A glutamate on one of the target's helices is the landmark of this site: the antibody's CDR-H3 hydrogen-bonds to it through the loop's own backbone. The target is a metal-dependent transcriptional regulator from Bacillota, and the binder is an Fv. All structures and binding effects here come from computation, not measurement.

Target: MLHREFAEENYLEAIYILSLEKDEVRNMDLANYLEYKRPTVTRMLKKLENKGLIIYGEDKIIRLTEESKIFCEKMYARHKYLTDAFIRLGID

Starting design: VH: EVQLVESGGGVVQPGGSLRLSCVASGFTFSKSAMNWVRQAPGKGLEWVAFVSADGSRKYYAESVRGRFTISRDDSKNTVFLQMDSLRPEDTAIYYCAKNVGELLFNIRPGKFAHWGQGTLVTVSS VL: QSALTQPASVSGSPGQSITISCTGTTSDVGNLKYVSWYQQHPGKAPKAIIFDTDMLLSGISNRFSGSKFGNTASLTISGLQAEDEADYYCAAYANPTTLLFGGGTKVTVL

Predicted complex (target, then binder):
Amino acid sequence: MLHREFAEENYLEAIYILSLEKDEVRNMDLANYLEYKRPTVTRMLKKLENKGLIIYGEDKIIRLTEESKIFCEKMYARHKYLTDAFIRLGID
Amino acid sequence: EVQLVESGGGVVQPGGSLRLSCVASGFTFSKSAMNWVRQAPGKGLEWVAFVSADGSRKYYAESVRGRFTISRDDSKNTVFLQMDSLRPEDTAIYYCAKNVGELLFNIRPGKFAHWGQGTLVTVSS
Amino acid sequence: QSALTQPASVSGSPGQSITISCTGTTSDVGNLKYVSWYQQHPGKAPKAIIFDTDMLLSGISNRFSGSKFGNTASLTISGLQAEDEADYYCAAYANPTTLLFGGGTKVTVL
Repeated sequence: MLHREFAEENYLEAIYILSLEKDEVRNMDLANYLEYKRPTVTRMLKKLENKGLIIYGEDKIIRLTEESKIFCEKMYARHKYLTDAFIRLGID
Repeated sequence: EVQLVESGGGVVQPGGSLRLSCVASGFTFSKSAMNWVRQAPGKGLEWVAFVSADGSRKYYAESVRGRFTISRDDSKNTVFLQMDSLRPEDTAIYYCAKNVGELLFNIRPGKFAHWGQGTLVTVSS
Repeated sequence: QSALTQPASVSGSPGQSITISCTGTTSDVGNLKYVSWYQQHPGKAPKAIIFDTDMLLSGISNRFSGSKFGNTASLTISGLQAEDEADYYCAAYANPTTLLFGGGTKVTVL
């Protein structure tokens, strides 16, 4: 398991969620979603790429690596499972 | 433009109840977690309550647990705070605050990107 | 007793840089994960400045920056201006579901 700071996990989640709604996720999409300045987002994207967590190529499209995608899918499935369990138990 | 407008504050005796409302606009309310944060006169900020975007998770500060209830009505773009068994130390300006983006992996209070102007609650005899 | 300690006040002259500290006093808070900073002018609602230690929000001046070392987070305001005179609060988690604010720091521009 890669060492990830909580801020890095928030970025991976945001990229994953945006990718469910958009074919191409770009710096502006992420900055708007997180409400950060673009240079701030650019710095984190470079950090994530250096750690092998994303691919940020010449086309300026942000892509999760296979490892990051698996992590996000697992976390999304866990979220859905817990939400369904709360609904079944009548807990809101 | 994100706007949050609180109402329902007022003067109440100890042991009384009040219900605060916060009407939201300028964003997709159903995709945003909402919070109440309070500030006693001349004092600092204190987080009070949180409700997740889908309403499945509600968290409370220990100081209000069992007395306050947060809820939301997405059809009215409104979050509520029901305050029961009020105490003088609950006297404060109560702010409605919107979390930045929906965070499904780490559902928690915090990251208050947008705030209302607050509504005053005074608890005194 | 607050688990996040801030100095009560900090002052500086126009054009100078000042730093506001926020120190965790327990092991859970001492990691200072997800430290946020808020500015509040008198009679106004708070405004978010920084999330996640150093992530500057859209619309906030680049004169504001954040950092962390050990159990202390810092907010630095460079090129201090009169409008920076306000109260500043840090926030961090006591546990995964409980957010705490620091006691606040009053910044005075001399």

Binder residues are marked HC (heavy chain) or LC (light chain), and unmarked residues are the target's. Numbering is sequential along each chain. Each variant is compared with the reference, the best design so far.

Start with H to N at HC position 114, where the CDR-H3 histidine hydrogen-bonds to E35 and rests against it. This is likely a large setback. The variant cannot be placed reliably on the target; perhaps asparagine is too small to replace the ring.

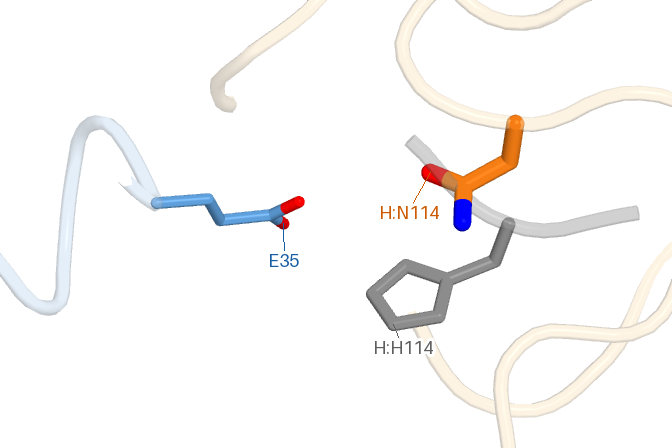
H to N at HC 114 beside E35, with the old side chain gray, the new one orange and the target blue. Here and below, any dashes link polar atoms that lie close in one sampled model; only those that persist from model to model count as bonds in the text.

HC R57, in CDR-H2, lies against F86. R to F at position 57 — predicted call: worse. The phenylalanine meets L82 instead, suggesting that a rigid ring cannot reproduce the flexible arginine's fit.

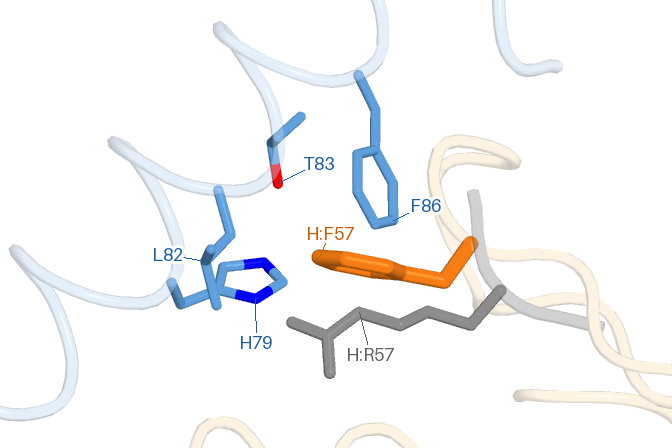
R to F at HC 57, with H79, L82, T83 and F86.

Next comes F to M at HC position 105. This CDR-H3 ring sits among E13, C72, M75 and Y76, with its backbone bonded to E13. Predicted affinity drops sharply relative to the reference. No dependable pose emerges, but methionine is also hydrophobic, so the ring's shape probably matters.

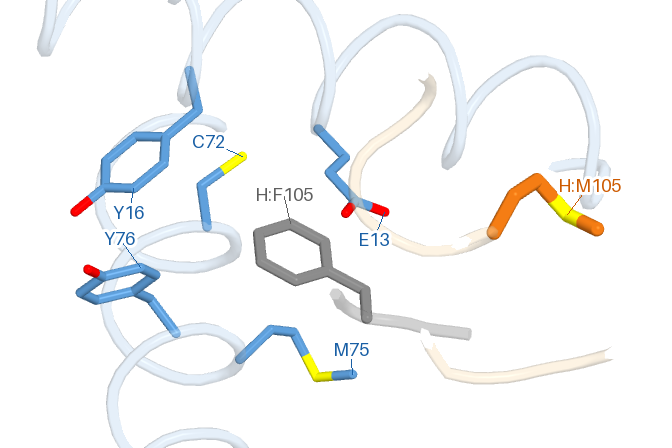
F to M at HC 105, overlaid on the reference pose, with E13, C72, M75 and Y76.

S to D at HC position 56 replaces a CDR-H2 serine that grazes T83, F86, I91 and D92. The substitution is predicted to weaken binding. Aspartate contacts T83 and I87, but the HC K98 salt bridge to E35 and the HC L104 backbone bond to E13 disappear. A charge beside hydrophobic residues and D92 may shift the fit.

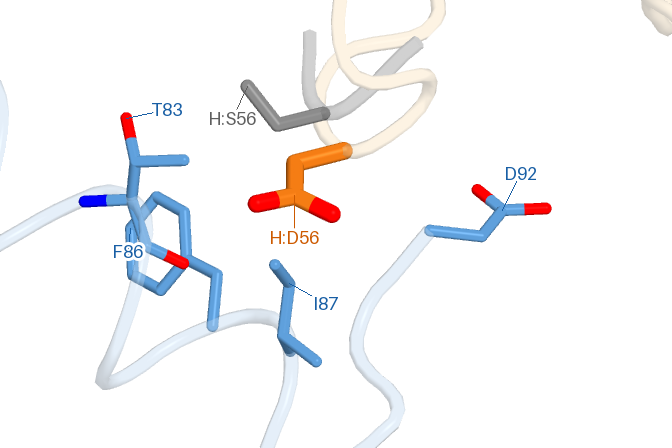
S to D at HC 56, with T83, F86, I87 and D92.

One variant combines L to Y at HC position 104, A to Y at HC position 113 and S to K at LC position 58. The leucine contacts I17, Y76 and H79 and bonds to E13 through its backbone; the alanine skims E35, and the serine pairs backbones with E35. When you put these in, predicted affinity falls. The pose is uncertain, so although the tyrosines may crowd the interface, no single substitution can be blamed.

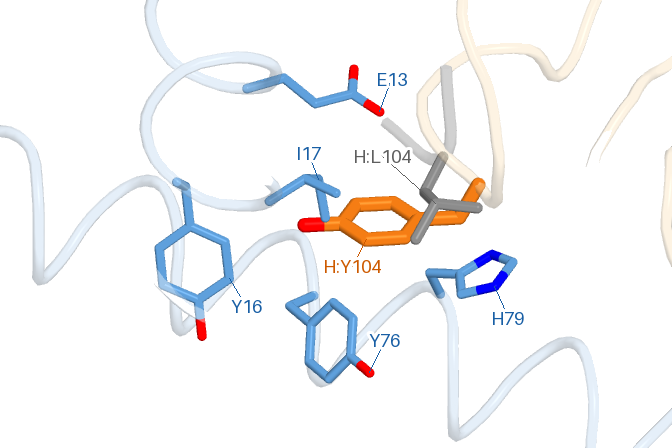
L to Y at HC 104, overlaid on the reference pose, with E13, I17, Y76 and H79.

LC D52, in CDR-L2, touches A7 and hydrogen-bonds to N10. With D to W at position 52, the target is expected to find the binder a far looser partner. There is no trustworthy pose, but tryptophan plausibly overfills a small polar space.

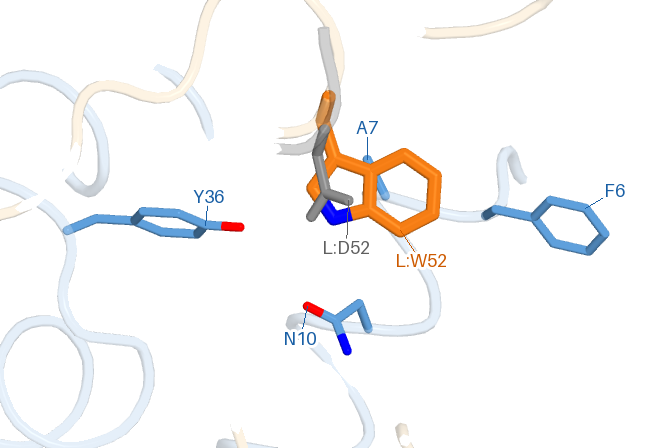
D to W at LC 52, with F6, A7, N10 and Y36.

D to T at LC position 52, replacing the same partner of A7 and N10, is likely a setback. The pose is again unsettled. Since a small residue also loses, though by less, aspartate's charge or hydrogen-bond geometry probably matters alongside size.

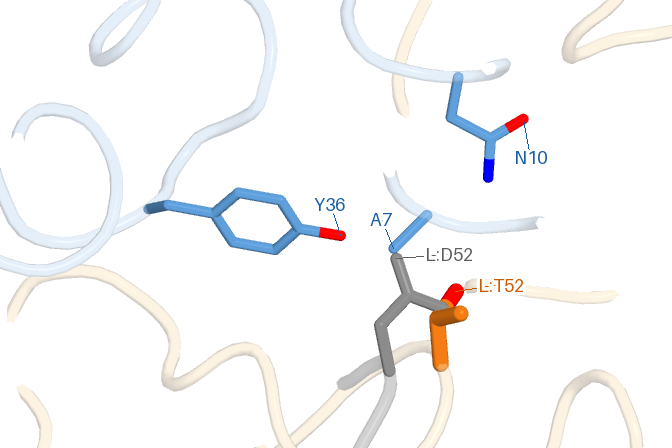
D to T at LC 52, with A7, N10 and Y36.

LC S58, in CDR-L2, bonds backbone to backbone with E35. S to N at position 58 — predicted call: about the same. The bond persists, presumably because it needs no side-chain atoms. The reference keeps serine.

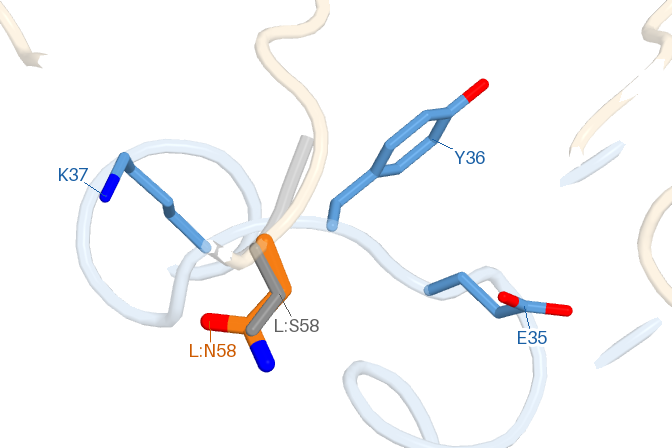
S to N at LC 58, with E35, Y36 and K37.

Now take L to F at HC position 103, M to D at LC position 55 and L to P at LC position 57. HC L103 brushes E13, LC M55 nestles among Y11, Y36, T40 and M44, and LC L57 leans on Y36. Computed affinity decreases relative to the reference. The phenylalanine reaches N10 and L34, and its loop neighbors add contacts, but both new LC residues disengage and LC D52 loses its N10 bond. Lost hydrophobic packing in CDR-L2 may outweigh the gains.

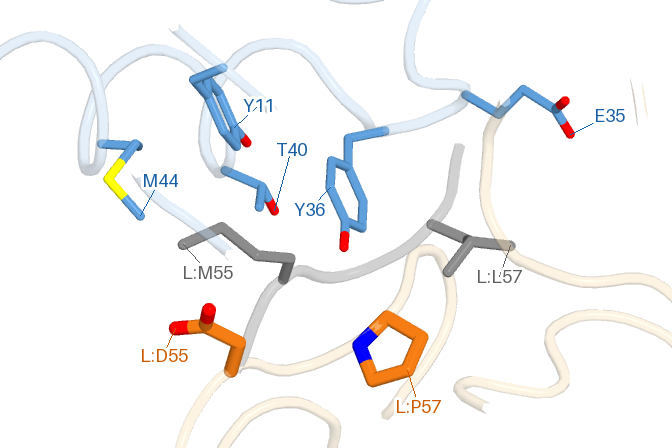
M to D at LC 55 and L to P at LC 57, with Y11, Y36, T40 and M44.

L to Q at HC position 103 changes only that CDR-H3 leucine brushing E13. It is predicted to strengthen binding. Glutamine makes equally faint contact, while HC E102 settles against I17 and HC K98 loses its E35 salt bridge. These contacts do not clearly explain the gain. This variant becomes the reference.

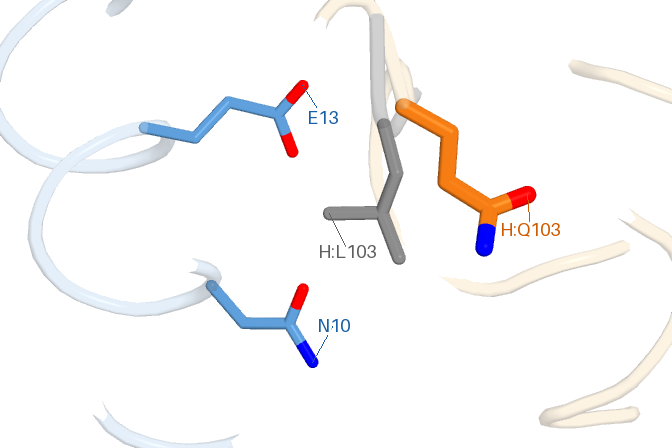
L to Q at HC 103, with N10 and E13.

Consider S to N at HC position 56, V to H at HC position 100 and M to L at LC position 55. The serine skims T83, F86 and I91, the CDR-H3 valine contacts L34 and E35, and the methionine sits among Y11, Y36, T40 and M44. When you put these in, modelled affinity falls. Asparagine meets F86, histidine bonds to the L34 backbone and trades E35 for Y36, and leucine misses Y11. Leucine's shorter reach could contribute, but its effect is not isolated.

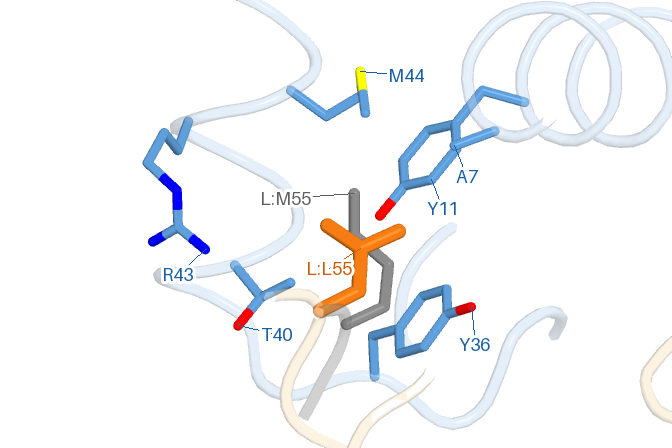
M to L at LC 55, with Y11, Y36, T40 and M44.

HC D54, in CDR-H2, hardly reaches H79 and T83. If D to E at position 54 is engineered in, the target is expected to find the binder a tighter partner. Glutamate hydrogen-bonds to H79 and rests on T83, so the extra methylene apparently closes a gap. The substitution is carried forward.

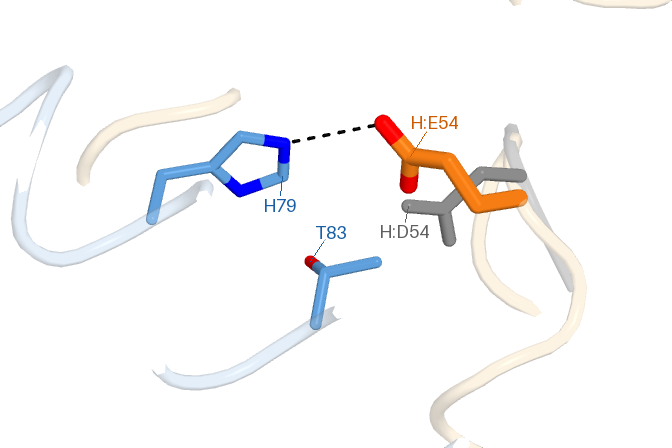
D to E at HC 54, with H79 and T83.

Another variant combines E to P at HC position 102, F to W at HC position 105 and L to Y at LC position 56. The glutamate touches I17 and bonds through its backbone to Y33, close to the like-charged E21. The phenylalanine contacts E13, F71, C72, M75 and Y76, with backbone bonds to E13 and R78, and the leucine lies against K37, pairing backbones with it. Together, the substitutions are likely an improvement.

Proline fits against N10, E13, A14 and Y33. Tryptophan keeps most of the ring's packing and adds a hydrogen bond to E9, while tyrosine preserves the K37 contacts. Less repulsion, a stiffer loop and the indole NH could each help. All are carried forward.

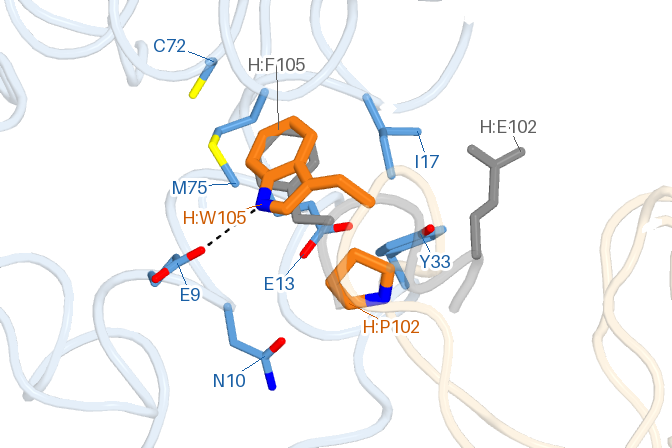
F to W at HC 105 and E to P at HC 102, with E9, N10, E13, Y33 and M75.

In this reference, HC W105 and HC N106 both bond to E9 and E13, and LC Y56 holds K37. W to F at HC position 105, N to G at HC position 106 and Y to Q at LC position 56 — predicted call: far worse. The E9 bonds vanish, glycine only grazes E13, and HC P102 leaves N10, E13 and A14, though the K37 contacts survive. Phenylalanine serves in earlier references, so glycine loosening the loop is a plausible but unproven cause.

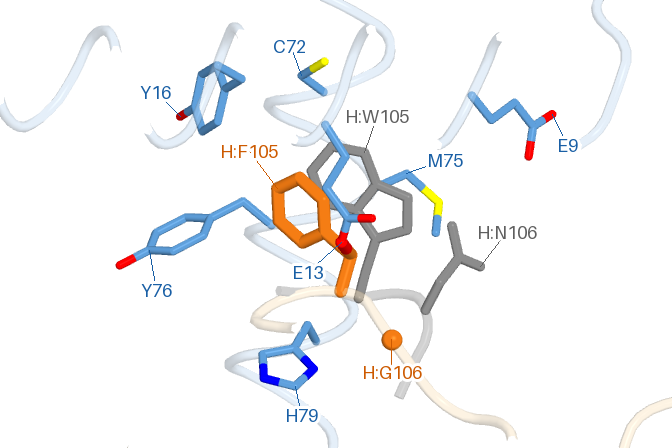
W to F at HC 105 and N to G at HC 106, with E9, E13, M75 and Y76.

L to Y at LC position 32 replaces a CDR-L1 leucine with no lasting target contact. Predicted affinity roughly matches the reference. Tyrosine reaches F6, which may add little because LC K33 and LC Y34 already cover it. Leucine stays.

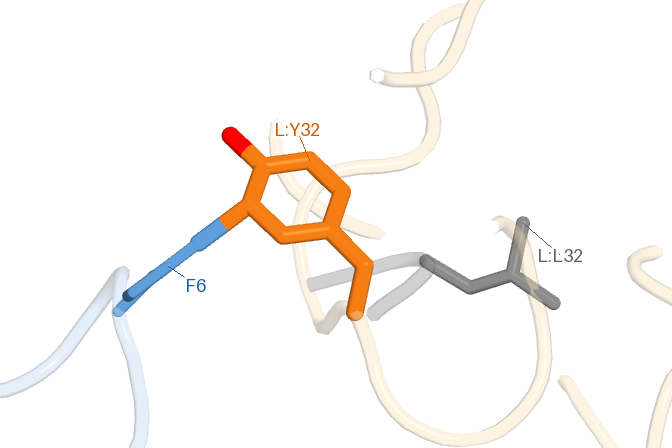
L to Y at LC 32, with F6.

The best design overall is predicted to bind far better than the start. It carries D to E at HC 54, E to P at HC 102, L to Q at HC 103, F to W at HC 105 and L to Y at LC 56.

Final design: VH: EVQLVESGGGVVQPGGSLRLSCVASGFTFSKSAMNWVRQAPGKGLEWVAFVSAEGSRKYYAESVRGRFTISRDDSKNTVFLQMDSLRPEDTAIYYCAKNVGPQLWNIRPGKFAHWGQGTLVTVSS VL: QSALTQPASVSGSPGQSITISCTGTTSDVGNLKYVSWYQQHPGKAPKAIIFDTDMYLSGISNRFSGSKFGNTASLTISGLQAEDEADYYCAAYANPTTLLFGGGTKVTVL

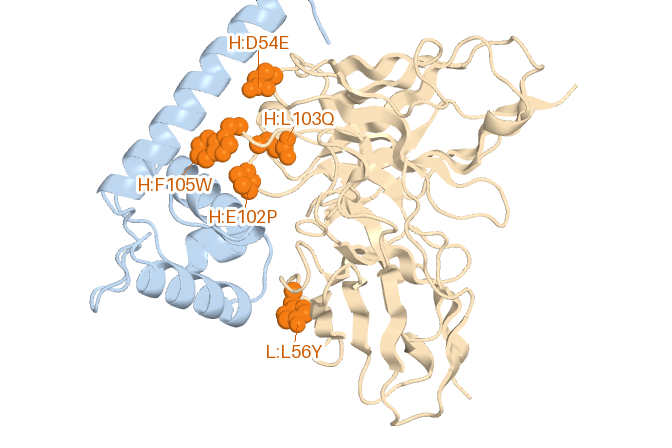
The final complex, with the target pale blue, the binder pale orange and the changed side chains as orange spheres.

So what does this target want? The predictions favor a CDR-H3 whose backbone engages E13, with leucine at HC 104, an aromatic ring at HC 105 against C72, M75 and Y76, and asparagine at HC 106 bonding to E9 and E13. HC P102, HC W105 and LC Y56 are supported as a set. HC Q103 and HC E54 each help individually, although the glutamate's H79 bond is not evident in the final model.

Elsewhere, they favor histidine at HC 114 against E35, arginine at HC 57 against F86, aspartate at LC 52 and, less certainly, methionine at LC 55 among Y11, Y36, T40 and M44. CDR-L2 holds E35 and K37 largely through its backbone, leaving some freedom in those side chains. The predictions argue against bulk at LC 52, negative charge at HC 56, losing the ring at HC 105, and combinations that strip CDR-L2 of hydrophobic packing or CDR-H3 of its bonds to E9 and E13.